Student: The target is a YokE-like PH domain-containing protein from a Candidatus Bathyarchaeota archaeon.

Target sequence: MEENEMKETLQEIYIIAKDKNLKIRFFFKGVRYILCINGLIRARDKNFNIVPWSLAFGSKTPYSVLQTISIEKIEVENKDGDIMIFEKLDELISWLKKIRYEK

Starting minibinder: NILKEIVEKIYKPLVKLLFSFLEKIQKEDEKEENKNGEKKKEYIEQAEIVFKMVLPFAYLREAL

All structures and binding outcomes here are computed, and none has been measured.

The first round mutates the binder with E30V and L55K. Does binding drop?

Tutor: Yes, it is predicted to drop. In the binder's first helix, Glu30 hydrogen-bonds to the backbone of target Trp53 and Ser54 and to the Ser54 side chain; valine cannot, and only grazes them. In the second helix, Lys55 keeps leucine's contact with target Asp19 and adds a salt bridge. The lost hydrogen bonds may outweigh that bridge, but either mutation could be responsible.

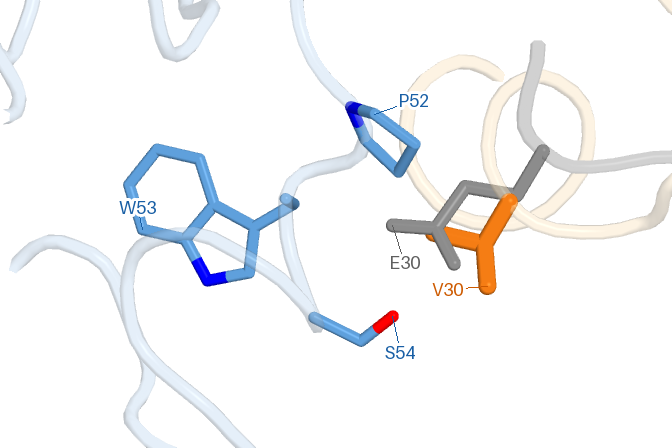
E30V beside target Pro52, Trp53 and Ser54, with the old side chain gray, the new one orange and target residues blue. Only one of the repeated predictions is pictured each time, with dashes for its possible hydrogen bonds; the discussion ignores those that don't recur across predictions.

Student: Do F19S and E62V together weaken or strengthen the association?

Tutor: They weaken it greatly in the prediction, leaving no reliable bound arrangement. Binder Phe19, in the first helix, rests against target Gln11, Tyr14 and Tyr63. Binder Glu62, in the second, touches target Tyr101 and forms a salt bridge with Arg100. An aromatic ring and a charge disappear at once, so the blame cannot be divided.

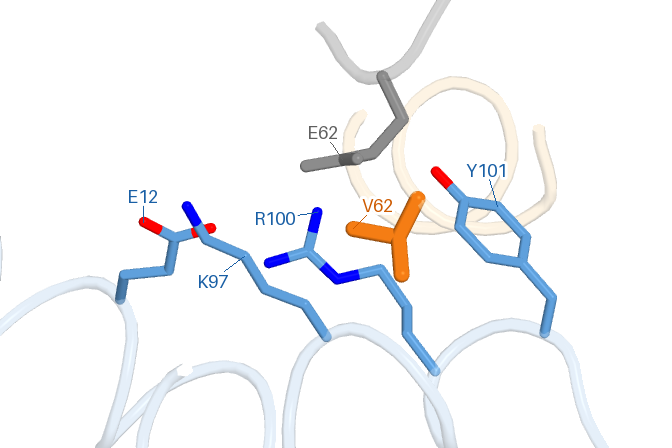
E62V laid onto the earlier pose, near target Glu12, Arg100 and Tyr101.

Student: Does E62S gain or lose affinity compared with the running best, still the starting design?

Tutor: Neither; predicted affinity is about the same. Ser62 still touches target Arg100, and its backbone hydrogen-bonds to Tyr101. The salt bridge goes, but so does a like charge near target Glu12, and those effects may cancel. Elsewhere, binder Tyr11 meets target Ile15 while binder Tyr59 leaves Tyr101. The mutation is not kept.

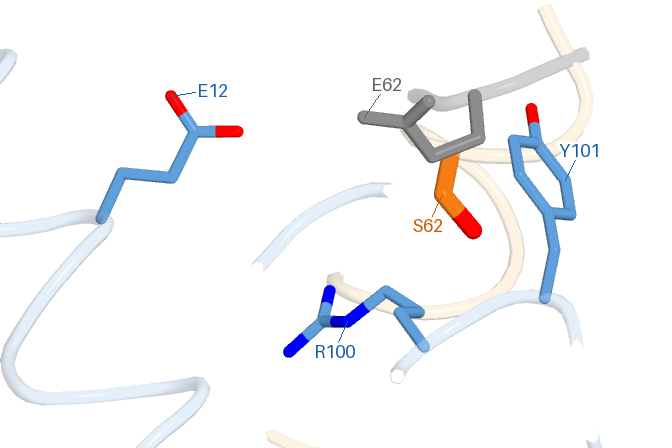
E62S among target Glu12, Arg100 and Tyr101.

Student: Would F19N be expected to raise or lower binding?

Tutor: Lower it sharply, most likely, and the binder's placement becomes uncertain. Asparagine is small and polar, probably a poor substitute for a ring lying against target Tyr14 and Tyr63.

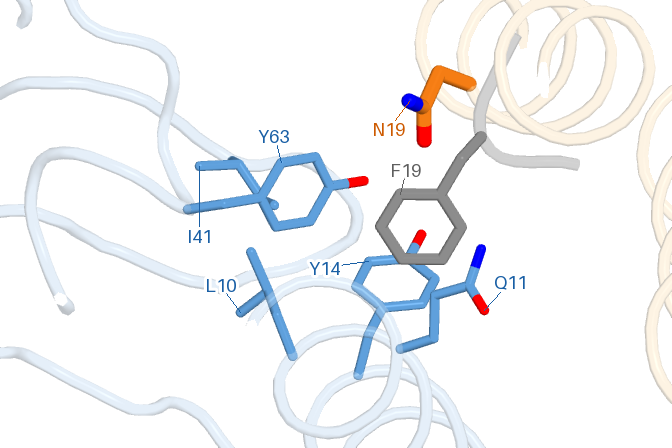
F19N with target Gln11, Tyr14 and Tyr63.

Student: Judge E30F: does binding fall?

Tutor: Yes, the predicted fall is steep, with no dependable model of the complex. Phenylalanine cannot make glutamate's hydrogen bonds to target Trp53 and Ser54, and its bulk may be hard to fit beside their backbone.

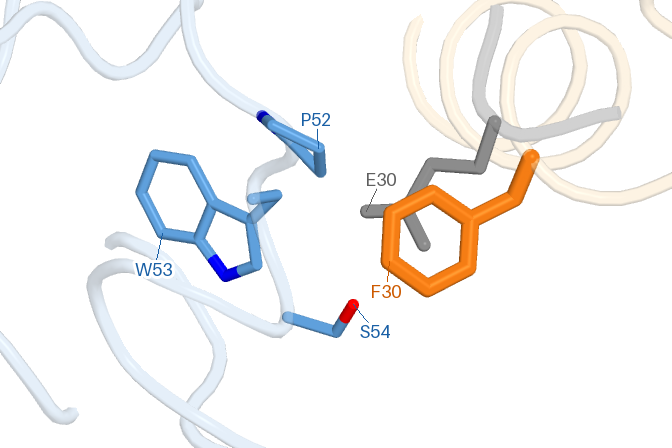
E30F laid onto the earlier pose, beside target Pro52, Trp53 and Ser54.

Student: Does F19L weaken or strengthen the association?

Tutor: It is predicted to weaken it greatly, and no clear binding mode emerges. Leucine is hydrophobic too, so the patch around target Tyr14 and Tyr63 seems to need more than that, perhaps phenylalanine's reach and flat face.

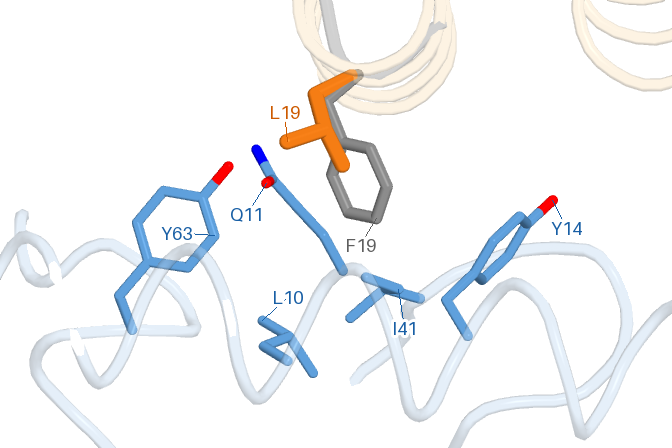
F19L laid onto the earlier pose, near target Gln11, Tyr14 and Tyr63.

Student: Does L22A gain or lose affinity?

Tutor: It loses much of its predicted affinity, along with any trustworthy docking. Binder Leu22 joins Leu18 and Phe19 of the first helix around target Tyr14. Alanine is probably too short to cover its share of that ring.

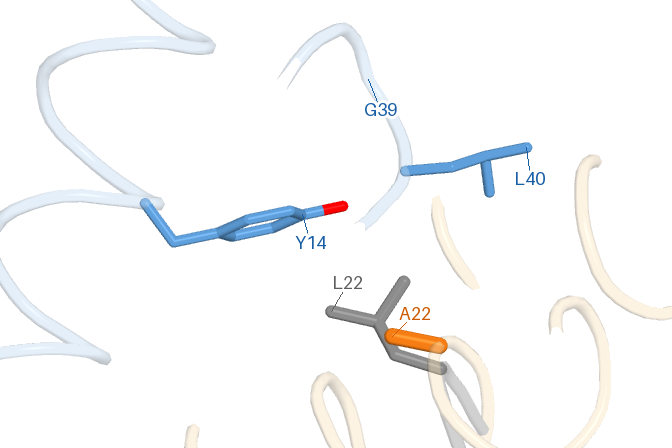
L22A near target Tyr14, Gly39 and Leu40.

Student: Would D29E raise or lower binding?

Tutor: Raise it, according to the prediction. Both acids at this first-helix position form a salt bridge with target Arg42, but neighboring binder Glu30 now also nestles against target Pro52 and Trp53. Glutamate's extra methylene may let the helix settle more comfortably while holding the bridge. D29E is carried forward as the running best.

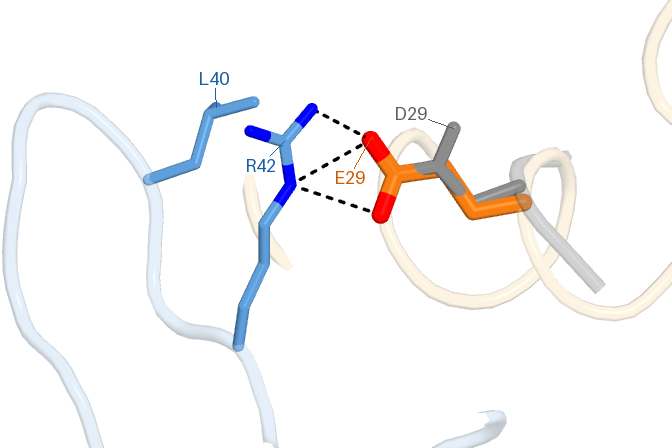
D29E beside target Leu40 and Arg42.

Student: Judge V15W with V54W: does binding drop?

Tutor: Yes, heavily in the model, which cannot place the binder with confidence. These valines, one on each helix, both touch target Ile15, and binder Val15 also touches target Gln11. Tryptophans probably overcrowd the space, though either one might be enough.

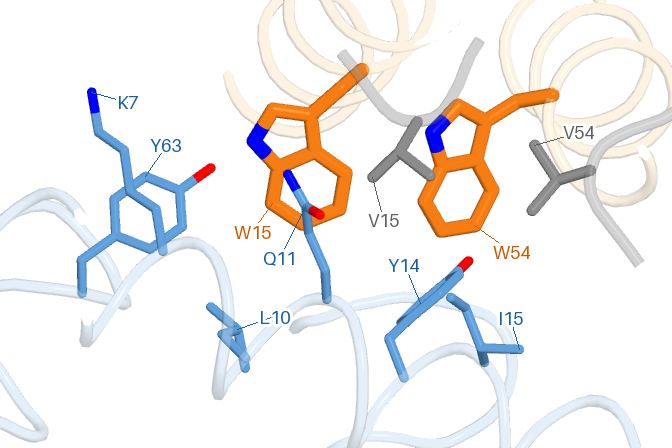
V15W and V54W around target Gln11, Tyr14 and Ile15.

Student: Does V15Y alone weaken or strengthen the association?

Tutor: It weakens the computed association greatly, leaving the bound position unresolved. Valine's fit against target Gln11 and Ile15 appears too snug to admit a large ring.

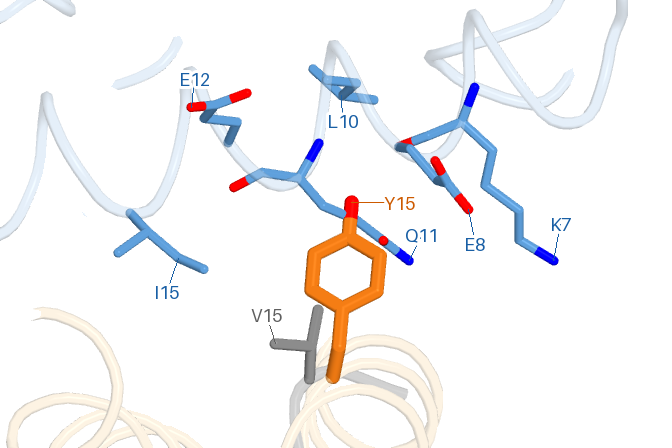
V15Y laid onto the earlier pose, near target Gln11 and Ile15.

Student: Does F19V gain or lose affinity against the running best?

Tutor: It suffers a large predicted loss, with no convincing complex. In the running best, binder Phe19 lies against target Gln11 and Tyr14. Valine presumably cannot fill that space, and it also favors helices less.

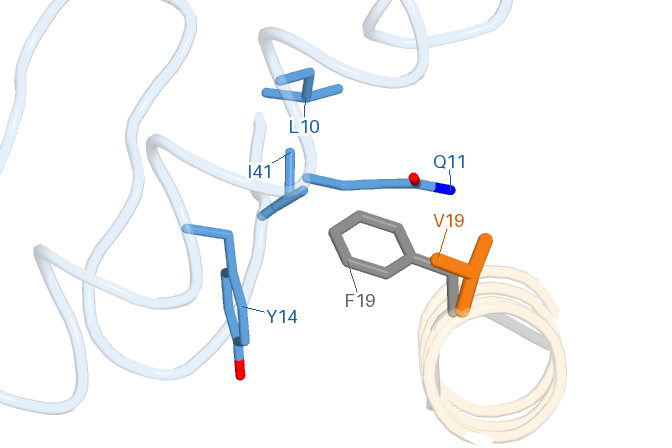
F19V laid onto the earlier pose, near target Leu10, Gln11 and Tyr14.

Student: Would V15P with F51K raise or lower binding?

Tutor: A severe drop is expected, and the binder finds no settled position. Proline may distort the first helix where Val15 meets target Gln11 and Ile15. Lysine replaces a second-helix ring spanning target Ile15, Lys18 and Asp19, and could repel Lys18. Either could explain the result.

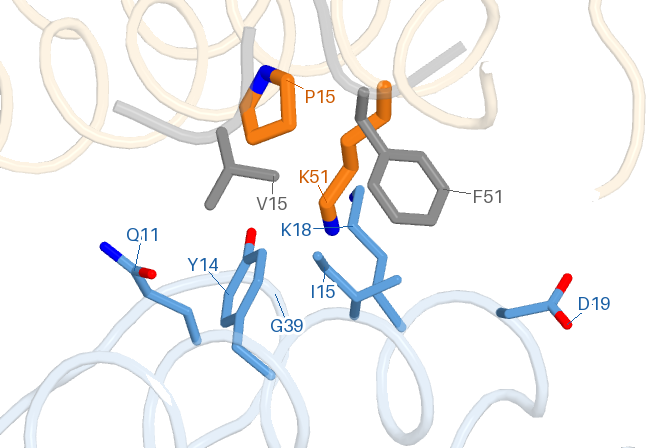
F51K and V15P laid onto the earlier pose, near target Gln11, Ile15, Lys18 and Asp19.

Student: Judge E62Y: does binding drop?

Tutor: Yes, by a wide predicted margin, with no reliable placement. Binder Glu62 has a salt bridge to target Arg100 and, in the running best, a hydrogen bond to Tyr101. Serine gave up the charge at no apparent cost, so tyrosine's size is the likelier problem.

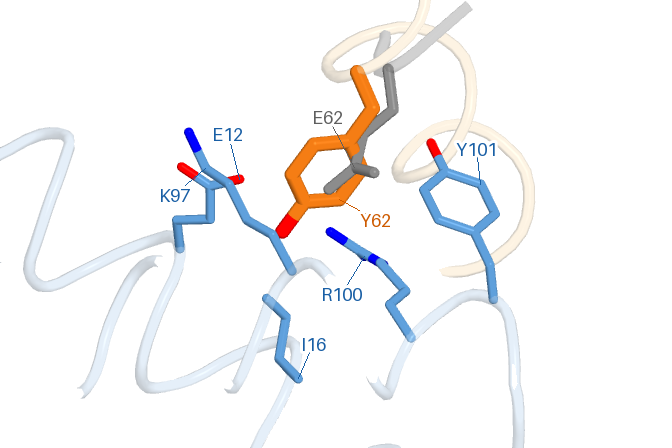
E62Y laid onto the earlier pose, among target Glu12, Arg100 and Tyr101.

Student: Does F51W weaken or strengthen the association?

Tutor: Neither, as modelled. Tryptophan covers the same target residues, Ile15, Lys18 and Asp19. Binder Tyr59 gains packing against Asp19, while binder Val54 loses touch with Ile15. The site seems to accept a larger ring without rewarding it, so Phe51 stays.

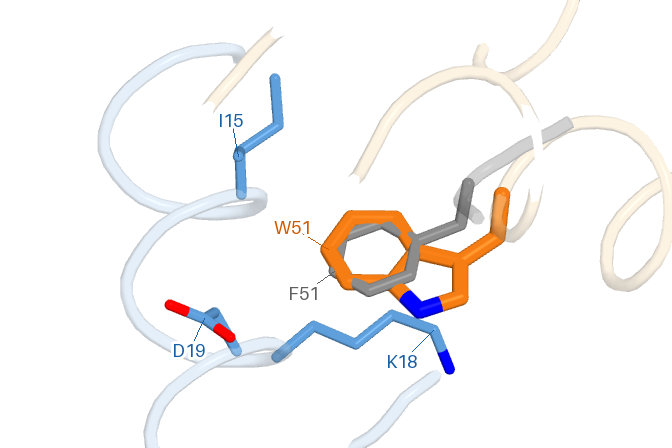
F51W against target Ile15, Lys18 and Asp19.

Student: Does E30D with E62A gain or lose affinity?

Tutor: It makes a large gain in predicted affinity. Binder Asp30 keeps the hydrogen bonds to target Trp53 and Ser54 on a shorter, less flexible side chain, although glutamate's packing against Pro52 and Trp53 goes. Binder Ala62 still touches target Arg100 and Tyr101, giving up the salt bridge and hydrogen bond but removing the like charge near Glu12. Binder Phe19 also reaches target Leu10. Neither mutation is tested alone, so the credit stays with the pair. Both join D29E in the running best.

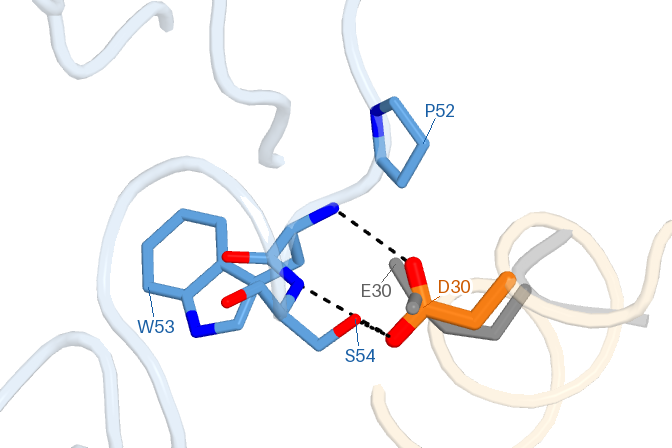
E30D beside target Pro52, Trp53 and Ser54.

Student: Would K35A with I44E raise or lower binding?

Tutor: Neither; predicted binding hardly changes. Binder position 35, in a loop, makes no lasting target contact with either side chain. Nor does second-helix Ile44, and its replacement only brushes target Leu40. Binder Asp30 gains packing against target Trp53 without evident benefit. Neither mutation is kept.

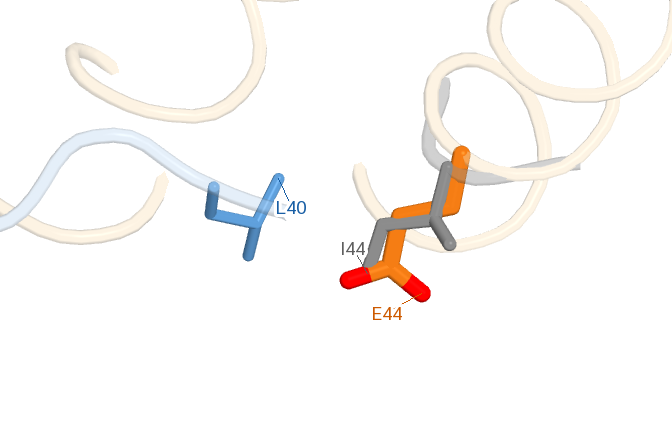
I44E near target Leu40.

Student: Judge E29Q with L55K: does binding drop?

Tutor: Yes, it drops in the prediction. Uncharged binder Gln29 loses the salt bridge to target Arg42, only skimming it and Leu40. Binder Asp30 leans on target Trp53 but loses a hydrogen bond to Ser54. Binder Lys55 again forms a salt bridge with target Asp19. Losing the Arg42 bridge is a plausible cause, but L55K appears in two weaker pairs and never alone, so it may contribute. The running best stands.

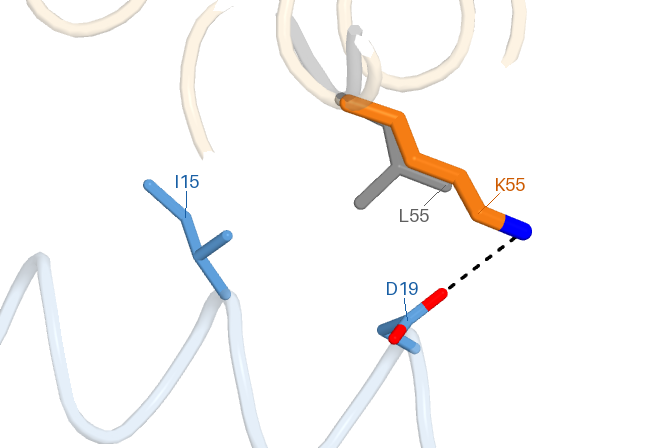
L55K beside target Ile15 and Asp19.

Student: Does K35A by itself weaken or strengthen the association?

Tutor: It does neither in the model, as expected of a loop position with no persistent target contact before or after. Lys35 stays.

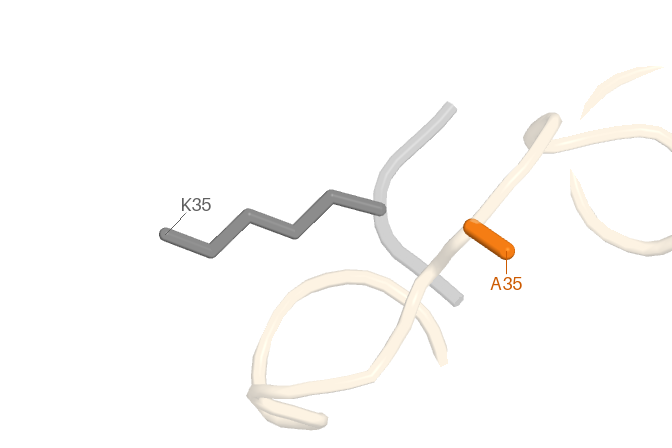
K35A with the old binder laid onto the new pose, and no target residue close enough to draw.

Student: Which design is best overall?

Tutor: The one carrying D29E, E30D and E62A, which has a confidently modelled interface and is predicted to bind far better than the start.

Final sequence: NILKEIVEKIYKPLVKLLFSFLEKIQKEEDKEENKNGEKKKEYIEQAEIVFKMVLPFAYLRAAL

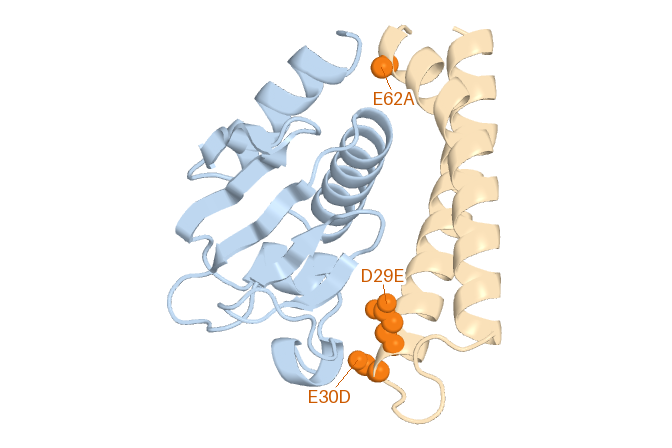
The whole final complex, with the target pale blue, the binder pale orange and side chains that differ from the start as orange spheres.

Student: What does this target want from a binder?

Tutor: The predictions favor a closely fitted hydrophobic surface over the target helix bearing Gln11, Tyr14 and Ile15. On the binder, that means phenylalanine at 19, leucine at 22, a compact valine at 15, and an aromatic ring at 51, where phenylalanine and tryptophan do about equally well.

Beside that surface, they favor acids: glutamate at binder position 29 to pair with target Arg42, and a carboxylate at 30 to hydrogen-bond with target Trp53 and Ser54. The best combination has aspartate at 30 and a small, neutral alanine at 62, against target Arg100 and Tyr101 and near Glu12.

They disfavor shrinking binder Phe19 or Leu22, and putting bulky rings at 15, 30 or 62. An added salt bridge is no guarantee of improvement, as both variants with Lys55 show, and changes at the interface's margins, such as 35 and 44, offer little.